# Reading a nanobody interface on a putative endonuclease from Bacteroidota

Target, a putative endonuclease from Bacteroidota (possibly one domain of it): MFYVYILYSESLNVYYKGFTSNVEGRLESHLLGKSDFTSKAKDWKLVYTMDFETKRLALVEEKRLKKLNRASIEKIIAK

Starting nanobody, numbered, like the target, sequentially along the chain shown: DVQLQASGGGSVQAGGSLRLSCVASQNSIGSGYSGWYRQVPGSQRERVALIIARFTIYAGSVEGRFTISRDNAKNSIYLQMNNLKPEDSAVYYCRASYGGVYWGQGTQVTVSS

Co-folded model of the target and the binder:
């Protein structure tokens, strides 16, 4: 399984979009601020995730999320 | 081939509590995506709560009242529902991922005012 996710930092007021097949390794590193971009804050939280059976489907969705404006992202999170 | 069996629904008065259980037929649920959804007739199934690894996400309408949990030793996911409201009435479905996506059959929750 492959997972697309959105993290939010209240202190930065920023959404971060990514994908992984390694939830415990990769997603935890981001939330602990140990990755390049996510090291900019310590208050990251998971606000959205979706699973996909193939990497191709996950990458298509990640690319779509990265093109959306904030209002559209907030609609996805609220649903 | 994984089968999910949901249980714990029933009728309660507003303000009451219920605990839903969902048991998988395999020995492990893993750390993947698991969740609870609900559906009122004529509407789309909506996500209520999910758990992935140790992280949880809740719908805004249930945050602070519902708690999702997972017990991998028992191949189970749970939804503790507190301070229930009439608008929480629905069929509740569990969903999980084990290399594919699997759905439970649903359990009815009815909250009377």
């Amino acid at each position: 399984m492959f997972y697309v996710y959105i993290l939010y930092s209240e202190s930065l007021n920023v959404y971060y979009k990514g994908f992984t097949s390694n939830v415990e390794g990769r997603l935890e590193s981001h939330l602990l601020g140990k990755s390049d971009f996510t090291s900019k804050a310590k208050d990251w939280k998971l606000v959205y995730t979706m699973d996909f059976e193939t990497k191709r489907l996950a990458l298509v969705e990640e690319k779509r999320l990265k093109k959306l404006n904030r209002a559209s992202i907030e609609k996805i999170i609220a649903k | 081939d994984v089968q999910l069996q949901a249980s714990g629904g029933g009728s309660v008065q507003a303000g009451g509590s219920l605990r839903l259980s969902c048991v998988a037929s395999q020995n492990s649920i893993g750390s993947g995506y698991s969740g609870w959804y609900r559906q009122v007739p004529g509407s789309q199934r909506e996500r209520v709560a999910l758990i992935i690894a140790r992280f949880t996400i809740y719908a805004g309408s249930v945050e602070g009242r519902f708690t999702i949990s997972r017990d991998n030793a028992k191949n189970s996911i749970y939804l503790q529902m507190n301070n229930l409201k009439p608008e929480d009435s629905a069929v509740y479905y569990c969903r999980a991922s084990y290399g594919g996506v699997y759905w439970g059959q649903g359990t009815q929750v009815t909250v009377s005012s």

Nobody has measured binding here: the structures, contacts and rankings below are all computed, from a structure prediction model.

## CDR3 beside D51

Round 1 makes one mutation in CDR3 of the starting design, which serves as the first baseline: S97Y. The variant ranks far worse, and the baseline stands. In the baseline, the binder's S97 rests against the target's M1 and hydrogen-bonds to D51. With tyrosine there, the model no longer settles on a believable placement, so the new side chain's contacts can't be read. A likely reason is size: a bulky aromatic ring replaces a very small polar group.

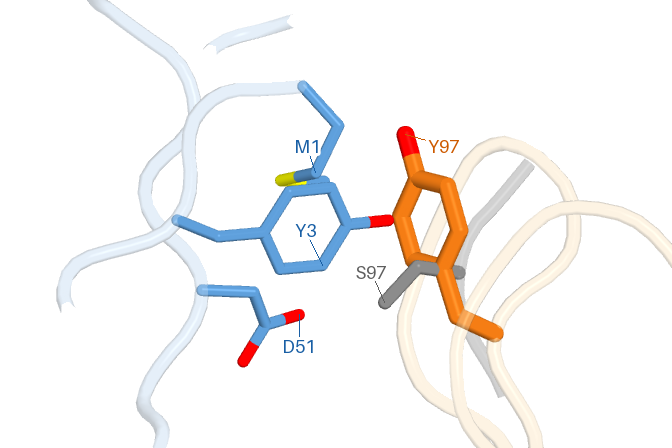
Close-up of S97Y, with the old side chain in gray, the new one in orange and the target's M1, Y3 and D51 in blue. These views use one predicted model apiece and draw its polar contacts as dashes; only those that persist from model to model count as bonds in the text.

## CDR1 beside E24 and the strands

Round 2 combines S31K + Y33K in CDR1 with R54P in CDR2. The predicted effect is strongly negative, and the baseline is kept. Before the change, S31 sits against the target's E24, Y33 covers Y3, T49 and D51, and R54 only grazes E28. The variant has no reliable pose to compare. Both lysines would have an acidic residue nearby, E24 or D51, so charge alone doesn't account for the result, and the three mutations can't be separated.

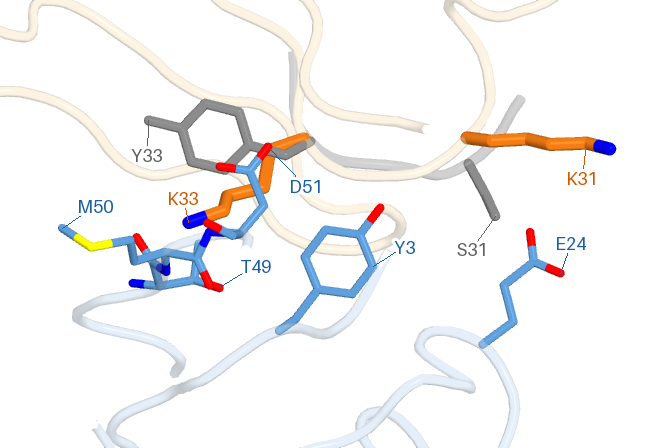
Y33K and S31K laid onto the earlier design's pose, near the target's Y3, E24, T49, M50 and D51.

Round 3 tries S31N alone. It ranks about level with the baseline, which is not replaced. Asparagine keeps the serine's contact with the target's E24 and adds a hydrogen bond to it, while the binder's F55, over in CDR2, loses its contact with L46. The extra polar contact may simply be offset by that lost apolar one.

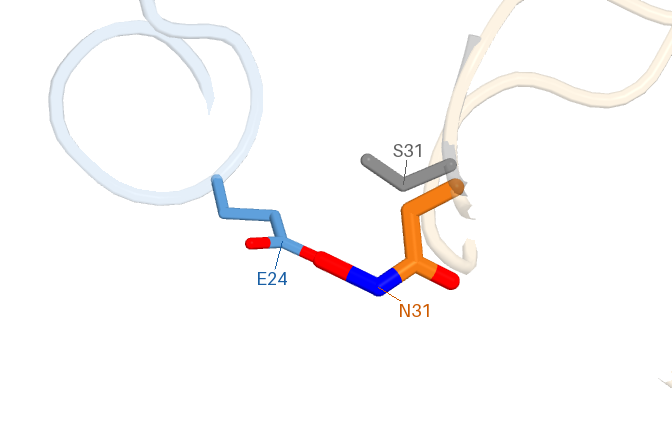
Close-up of S31N beside the target's E24.

## CDR2 across the helix and strands

Round 4 joins I52F + F55L in CDR2 to S97D in CDR3. It ranks far worse, so the baseline carries on. I52 had been resting on the target's Y3 and V23, F55 on E28, L31 and L46, and S97 on M1, with its hydrogen bond to D51. None of these can be followed into the variant, whose pose is unreliable. S97D does set an acidic side chain near the acidic D51, where like charges would be expected to repel, but the round doesn't show how much of the loss belongs to it.

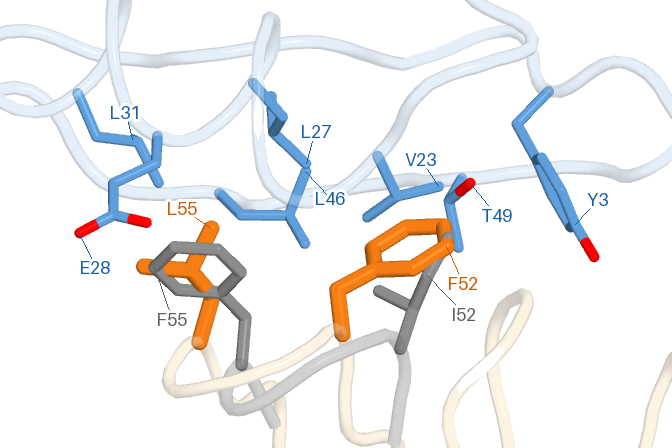
Close-up of I52F and F55L, with the target's Y3, V23, L27, E28, L31, L46 and T49.

Round 5 tests S31A + I57L + R95I, one mutation in each CDR. Again the ranking falls far below the baseline, which remains in place. The baseline's I57 lies along the target's L46, V47 and Y48, and its R95 forms a salt bridge with D51. The model offers no trustworthy arrangement for the replacements. Isoleucine has no charge with which to pair with D51, a plausible part of the cost, though the other two mutations may contribute.

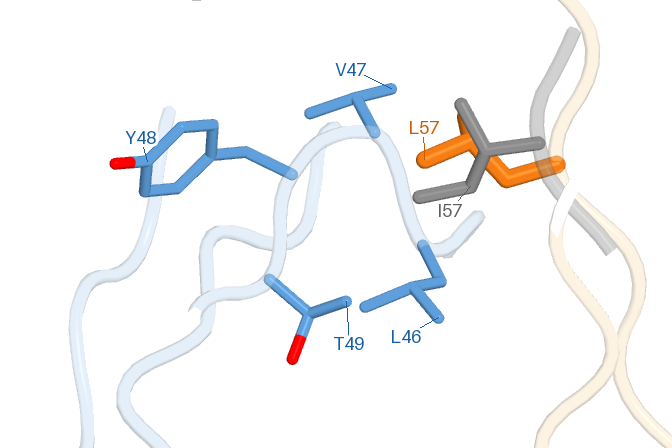
Close-up of I57L, with the target's L46, V47, Y48 and T49.

Round 6 changes L50V, also in CDR2. The predicted effect is close to nil, and the baseline is retained. Leucine rests on the target's T49; valine, one carbon shorter, only grazes it. The small loss of contact fits a position that contributes little to the predicted interface.

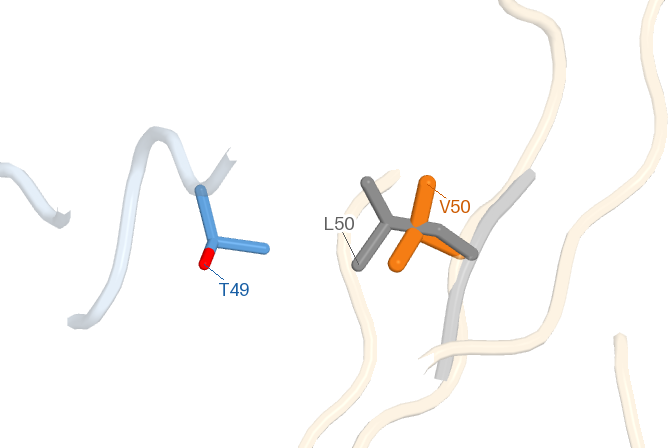
Close-up of L50V beside the target's T49.

Round 7 puts Y33R in CDR1 together with I52P + F55L in CDR2. This set ranks far worse, leaving the baseline unchanged. It alters three residues that cover much of the target's surface: Y33 over Y3, T49 and D51; I52 over Y3 and V23; F55 over E28, L31 and L46. The variant's own contacts can't be judged, as its pose is uncertain. Swapping isoleucine and phenylalanine for smaller side chains probably gives up apolar contact, but the share due to each mutation is unknown.

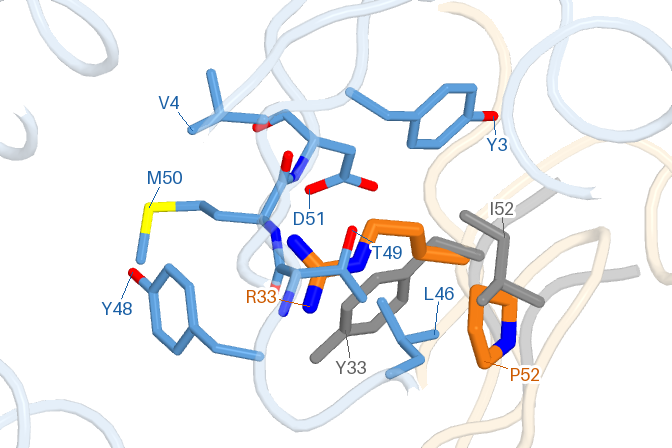
Y33R and I52P laid onto the earlier design's pose, near the target's Y3, V4, L46, Y48, T49, M50 and D51.

Round 8 makes the single mutation A53S. It ranks about the same as the baseline, which is kept. Alanine has only slight contact with the target's V23, while serine hydrogen-bonds to E28. One added polar contact, probably exposed to water at least in part, needn't bring a visible gain.

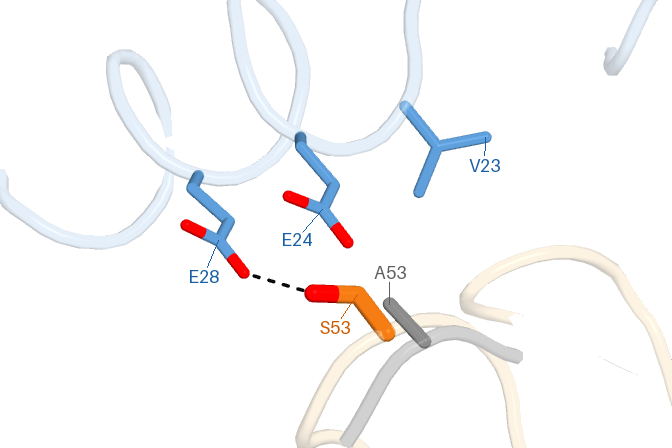
Close-up of A53S, with the target's V23, E24 and E28.

Round 9 returns to CDR1 with S31N + Y33P and adds I57A in CDR2. The result is far worse, and the baseline holds. S31N was about neutral by itself, so suspicion falls on Y33P, I57A or the combination. The baseline's Y33 and I57 both face the target's strands, the latter against L46, V47 and Y48. Alanine is too small to cover as much apolar surface, which may matter, but without a dependable pose the contacts can't confirm it.

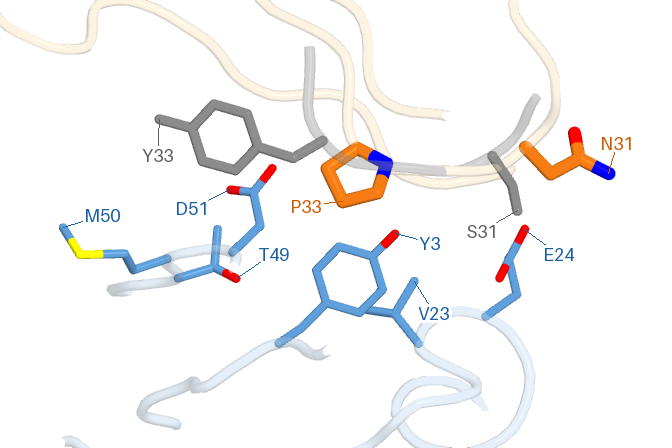
Close-up of Y33P and S31N, with the target's Y3, V23, E24, T49, M50 and D51.

## The centre of CDR1 over the strands

Round 10 tries Y33L alone. It ranks better and becomes the new baseline. Tyrosine had covered the target's Y3, T49 and D51; leucine keeps T49 and D51, gives up Y3 and gains M50. Elsewhere, the binder's A53 now touches E24, while S31 loses E24, L50 loses T49 and S97 loses M1. The list of contacts doesn't grow, so the gain isn't a matter of number. A compact, flexible apolar side chain may simply suit this spot better than a large ring.

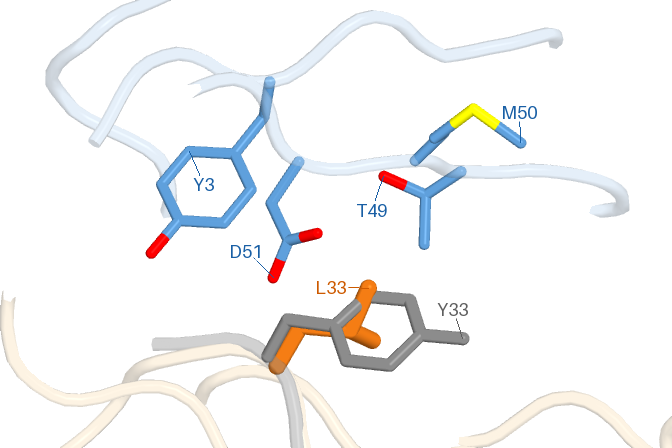
Close-up of Y33L, with the target's Y3, T49, M50 and D51.

## CDR2 along L46, V47 and Y48

Round 11 makes I57F on the new baseline. The predicted effect is negative, and the mutation is not carried forward. I57 now runs along the target's L46, V47, Y48 and T49, whereas phenylalanine keeps only a light touch on L46. The binder's L33 picks up Y3, which evidently doesn't make up for it. Being apolar isn't enough here: the flat, bulky ring seems to fit this stretch less well than a branched aliphatic chain.

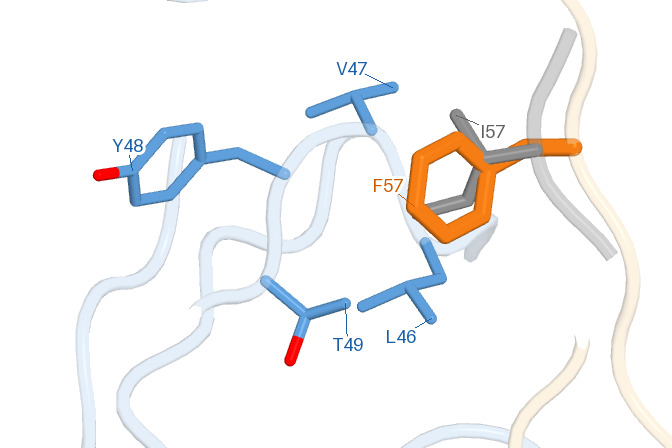
Close-up of I57F, with the target's L46, V47, Y48 and T49.

Round 12 changes three CDR2 residues at once: I52M + R54P + I57L. The set ranks better and becomes the baseline. I52 had touched the target's Y3 and V23; M52 reaches Y3, Y5, V23, L27 and L46. R54 had formed salt bridges with E24 and E28, and P54 instead rests on L27, E28 and L31. L57 keeps L46, V47 and Y48 but loses T49.

Around them, the binder's L33 gains Y3 and loses M50, R47 hydrogen-bonds to the backbone of T49, F55 adds L7, and A53 lets go of E24. The longer, flexible methionine probably helps by covering more apolar surface, but the round can't say which mutation earns the gain. Both R54P and I57L had appeared earlier in sets that ranked far worse, so their company matters.

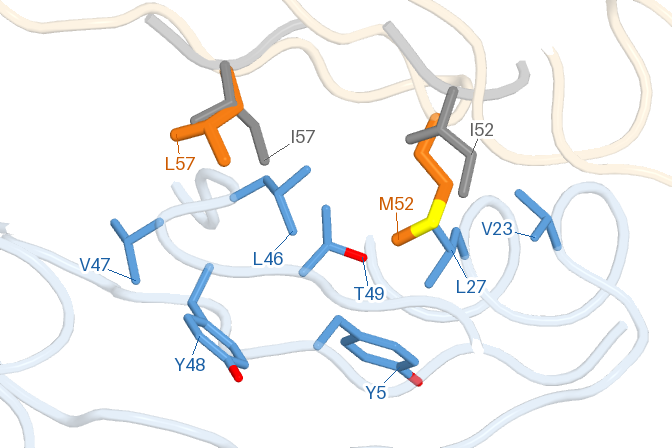
Close-up of I52M and I57L, with the target's Y5, V23, L27, L46, V47, Y48 and T49.

## Small residues at the loop edges

Round 13 mutates one residue in each CDR: G30S + A53G + G99P. It ranks better, and the baseline moves to this design. The direct contacts are faint. S30 makes slight contact with the target's E24 where glycine had no steady contact, G53 still brushes V23 and L27 as alanine did, and P99 touches M1 as lightly as G99 had. Meanwhile the binder's L33 loses D51 and P54 loses E28. These contacts don't explain the improvement, and no single mutation can claim it.

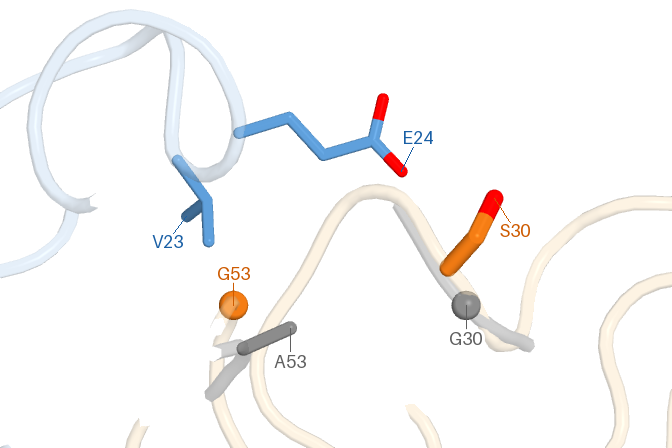
Close-up of A53G and G30S, with the target's V23 and E24.

## Where the three loops meet the target

Round 14 introduces G32R + F55W + S97R, one mutation per CDR. It ranks far worse, and the baseline stays. G32 had only grazed the target's Y3 and V23. F55 was well buried among L7, L27, L31, W44, K45 and L46, and S97 had a backbone hydrogen bond to Y3 as well as a hydrogen bond and close contact with D51. The model can't place the variant with confidence. All three replacements are larger than what they replace, so crowding is a fair guess, though not one that points to a particular position.

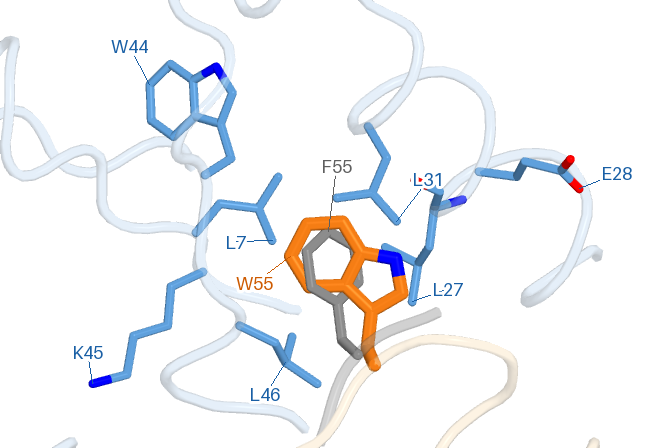
Close-up of F55W, with the target's L7, L27, E28, L31, W44, K45 and L46.

Round 15 pairs L50D + P54F in CDR2 with S97A in CDR3. The variant ranks worse, and the baseline is kept. D50 sits more firmly on the target's T49 than leucine did, and F54 exchanges L27 for E28 while keeping L31. A97 retains the backbone hydrogen bond to Y3 and the contact with D51 but loses the hydrogen bond to D51. The binder's L33 regains D51. That missing hydrogen bond is one possible cost, since alanine's side chain can't form one, but the other two mutations could be responsible.

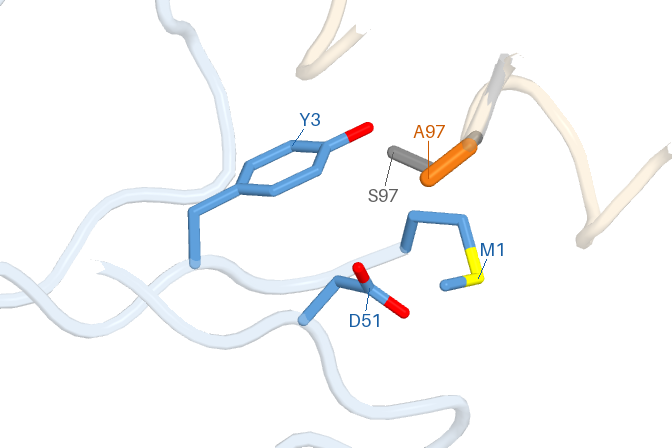
Close-up of S97A, with the target's M1, Y3 and D51.

Round 16 makes L57E alone. It ranks far worse, and the baseline is unchanged. Leucine lies against the target's L46, V47 and Y48; for glutamate no convincing pose emerges. With nothing else altered, the loss belongs to this mutation, most likely because it brings a negative charge to a largely apolar patch.

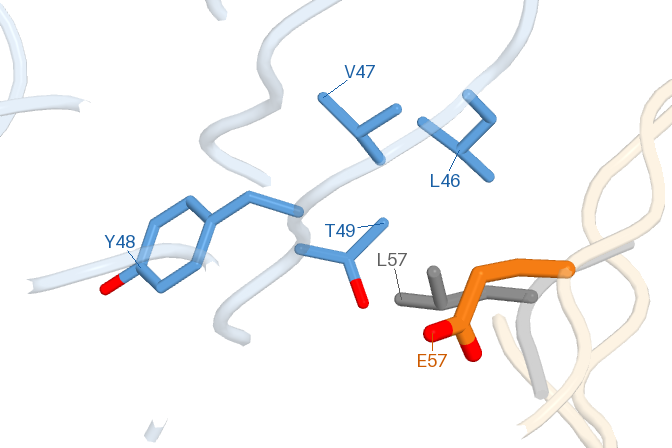
Close-up of L57E, with the target's L46, V47, Y48 and T49.

Round 17 combines S31N + G32K in CDR1 with R95K in CDR3. The ranking drops far below the baseline, which remains. Here the modelled contacts look respectable. N31 moves from a light touch on the target's Y3 and V23 to firmer contact with E24, K32 still brushes Y3, and K95 preserves the salt bridge with D51. The binder's M52 gains T49 and P54 gains E28, while L33 loses T49 and S97 loses D51. Those two losses seem too modest for so large a drop, so the contacts leave it unexplained.

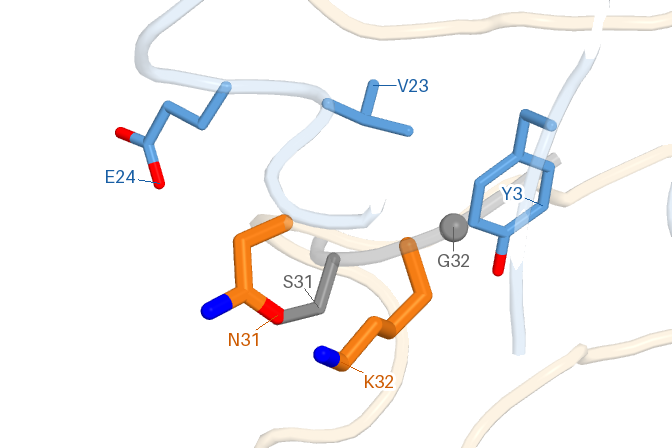
Close-up of S31N and G32K, with the target's Y3, V23 and E24.

Round 18 tests F55E + L57E in CDR2 with G100N in CDR3. It ranks far worse, and the baseline stands. F55 and L57 together cover the target's L7, L27, L31, W44, K45, L46, V47 and Y48, while G100 merely grazes M1. The variant's pose is not reliable. Two acidic side chains in place of two apolar ones are a probable cause, in keeping with L57E alone, though the effects of F55E and G100N aren't isolated.

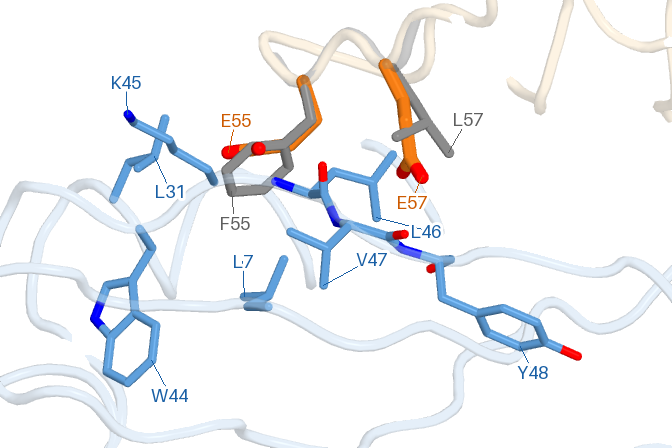
F55E and L57E laid onto the earlier design's pose, near the target's L7, L31, W44, K45, L46, V47 and Y48.

## What this target wants from a binder

The best design is the one from round 13, which carries G30S, Y33L, I52M, A53G, R54P, I57L and G99P. It ranks far better than the starting nanobody, with moderate confidence in its predicted interface.

Final nanobody: DVQLQASGGGSVQAGGSLRLSCVASQNSISSGLSGWYRQVPGSQRERVALIMGPFTLYAGSVEGRFTISRDNAKNSIYLQMNNLKPEDSAVYYCRASYPGVYWGQGTQVTVSS

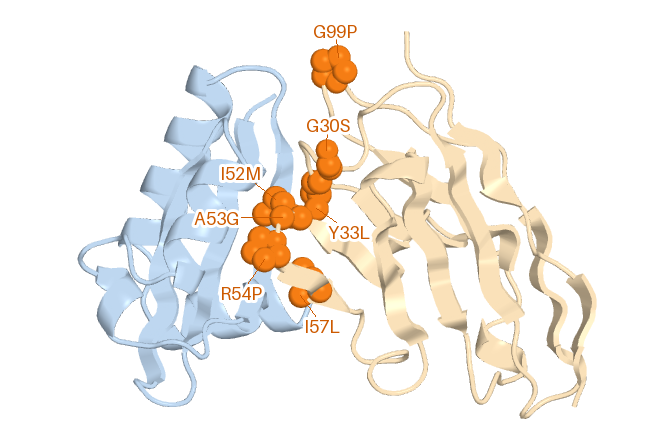
The whole final complex, with the target in pale blue, the binder in pale orange and the side chains that differ from the start as orange spheres.

The predictions favor an apolar CDR2 laid across the target's helix and strands. Position 57 is the clearest case: it faces L46, V47 and Y48 and favors a medium-sized aliphatic side chain, isoleucine or leucine. Phenylalanine alone ranks worse there, and glutamate alone far worse. Position 52 appears to suit a long, flexible apolar chain such as methionine, which reaches Y3, Y5, V23, L27 and L46, although it was tested only in company. F55 fills the apolar area around L7, L27, L31, W44 and L46. Every set that replaced it, with leucine, tryptophan or glutamate, ranks far worse, so keeping it is sensible, if not proven. Proline at 54 works in the final setting but not in every combination.

In CDR1, position 33 favors leucine over tyrosine, a result from a single mutation. Lysine, arginine and proline there appear only in sets that rank far worse. Position 31 tolerates asparagine on its own, and adding a large basic residue at G32 looks risky.

In CDR3, position 97 favors a small polar serine near D51. Tyrosine alone ranks far worse, and the sets with aspartate, arginine or alanine also lose ground. R95 is best kept for its salt bridge with D51, but preserving that bridge with lysine didn't rescue its set. R47, with its hydrogen bond to the backbone of T49, and V101, against M1, were never varied, so their importance is only inferred from their contacts.

Positions 50 and 53 look more forgiving: L50V and A53S alone change little. The main things to avoid are charge against the L46 to Y48 stretch and bulk beside D51. A fuller list of contacts is no guarantee either, since some of the predicted gains and losses here don't follow from the contacts at all.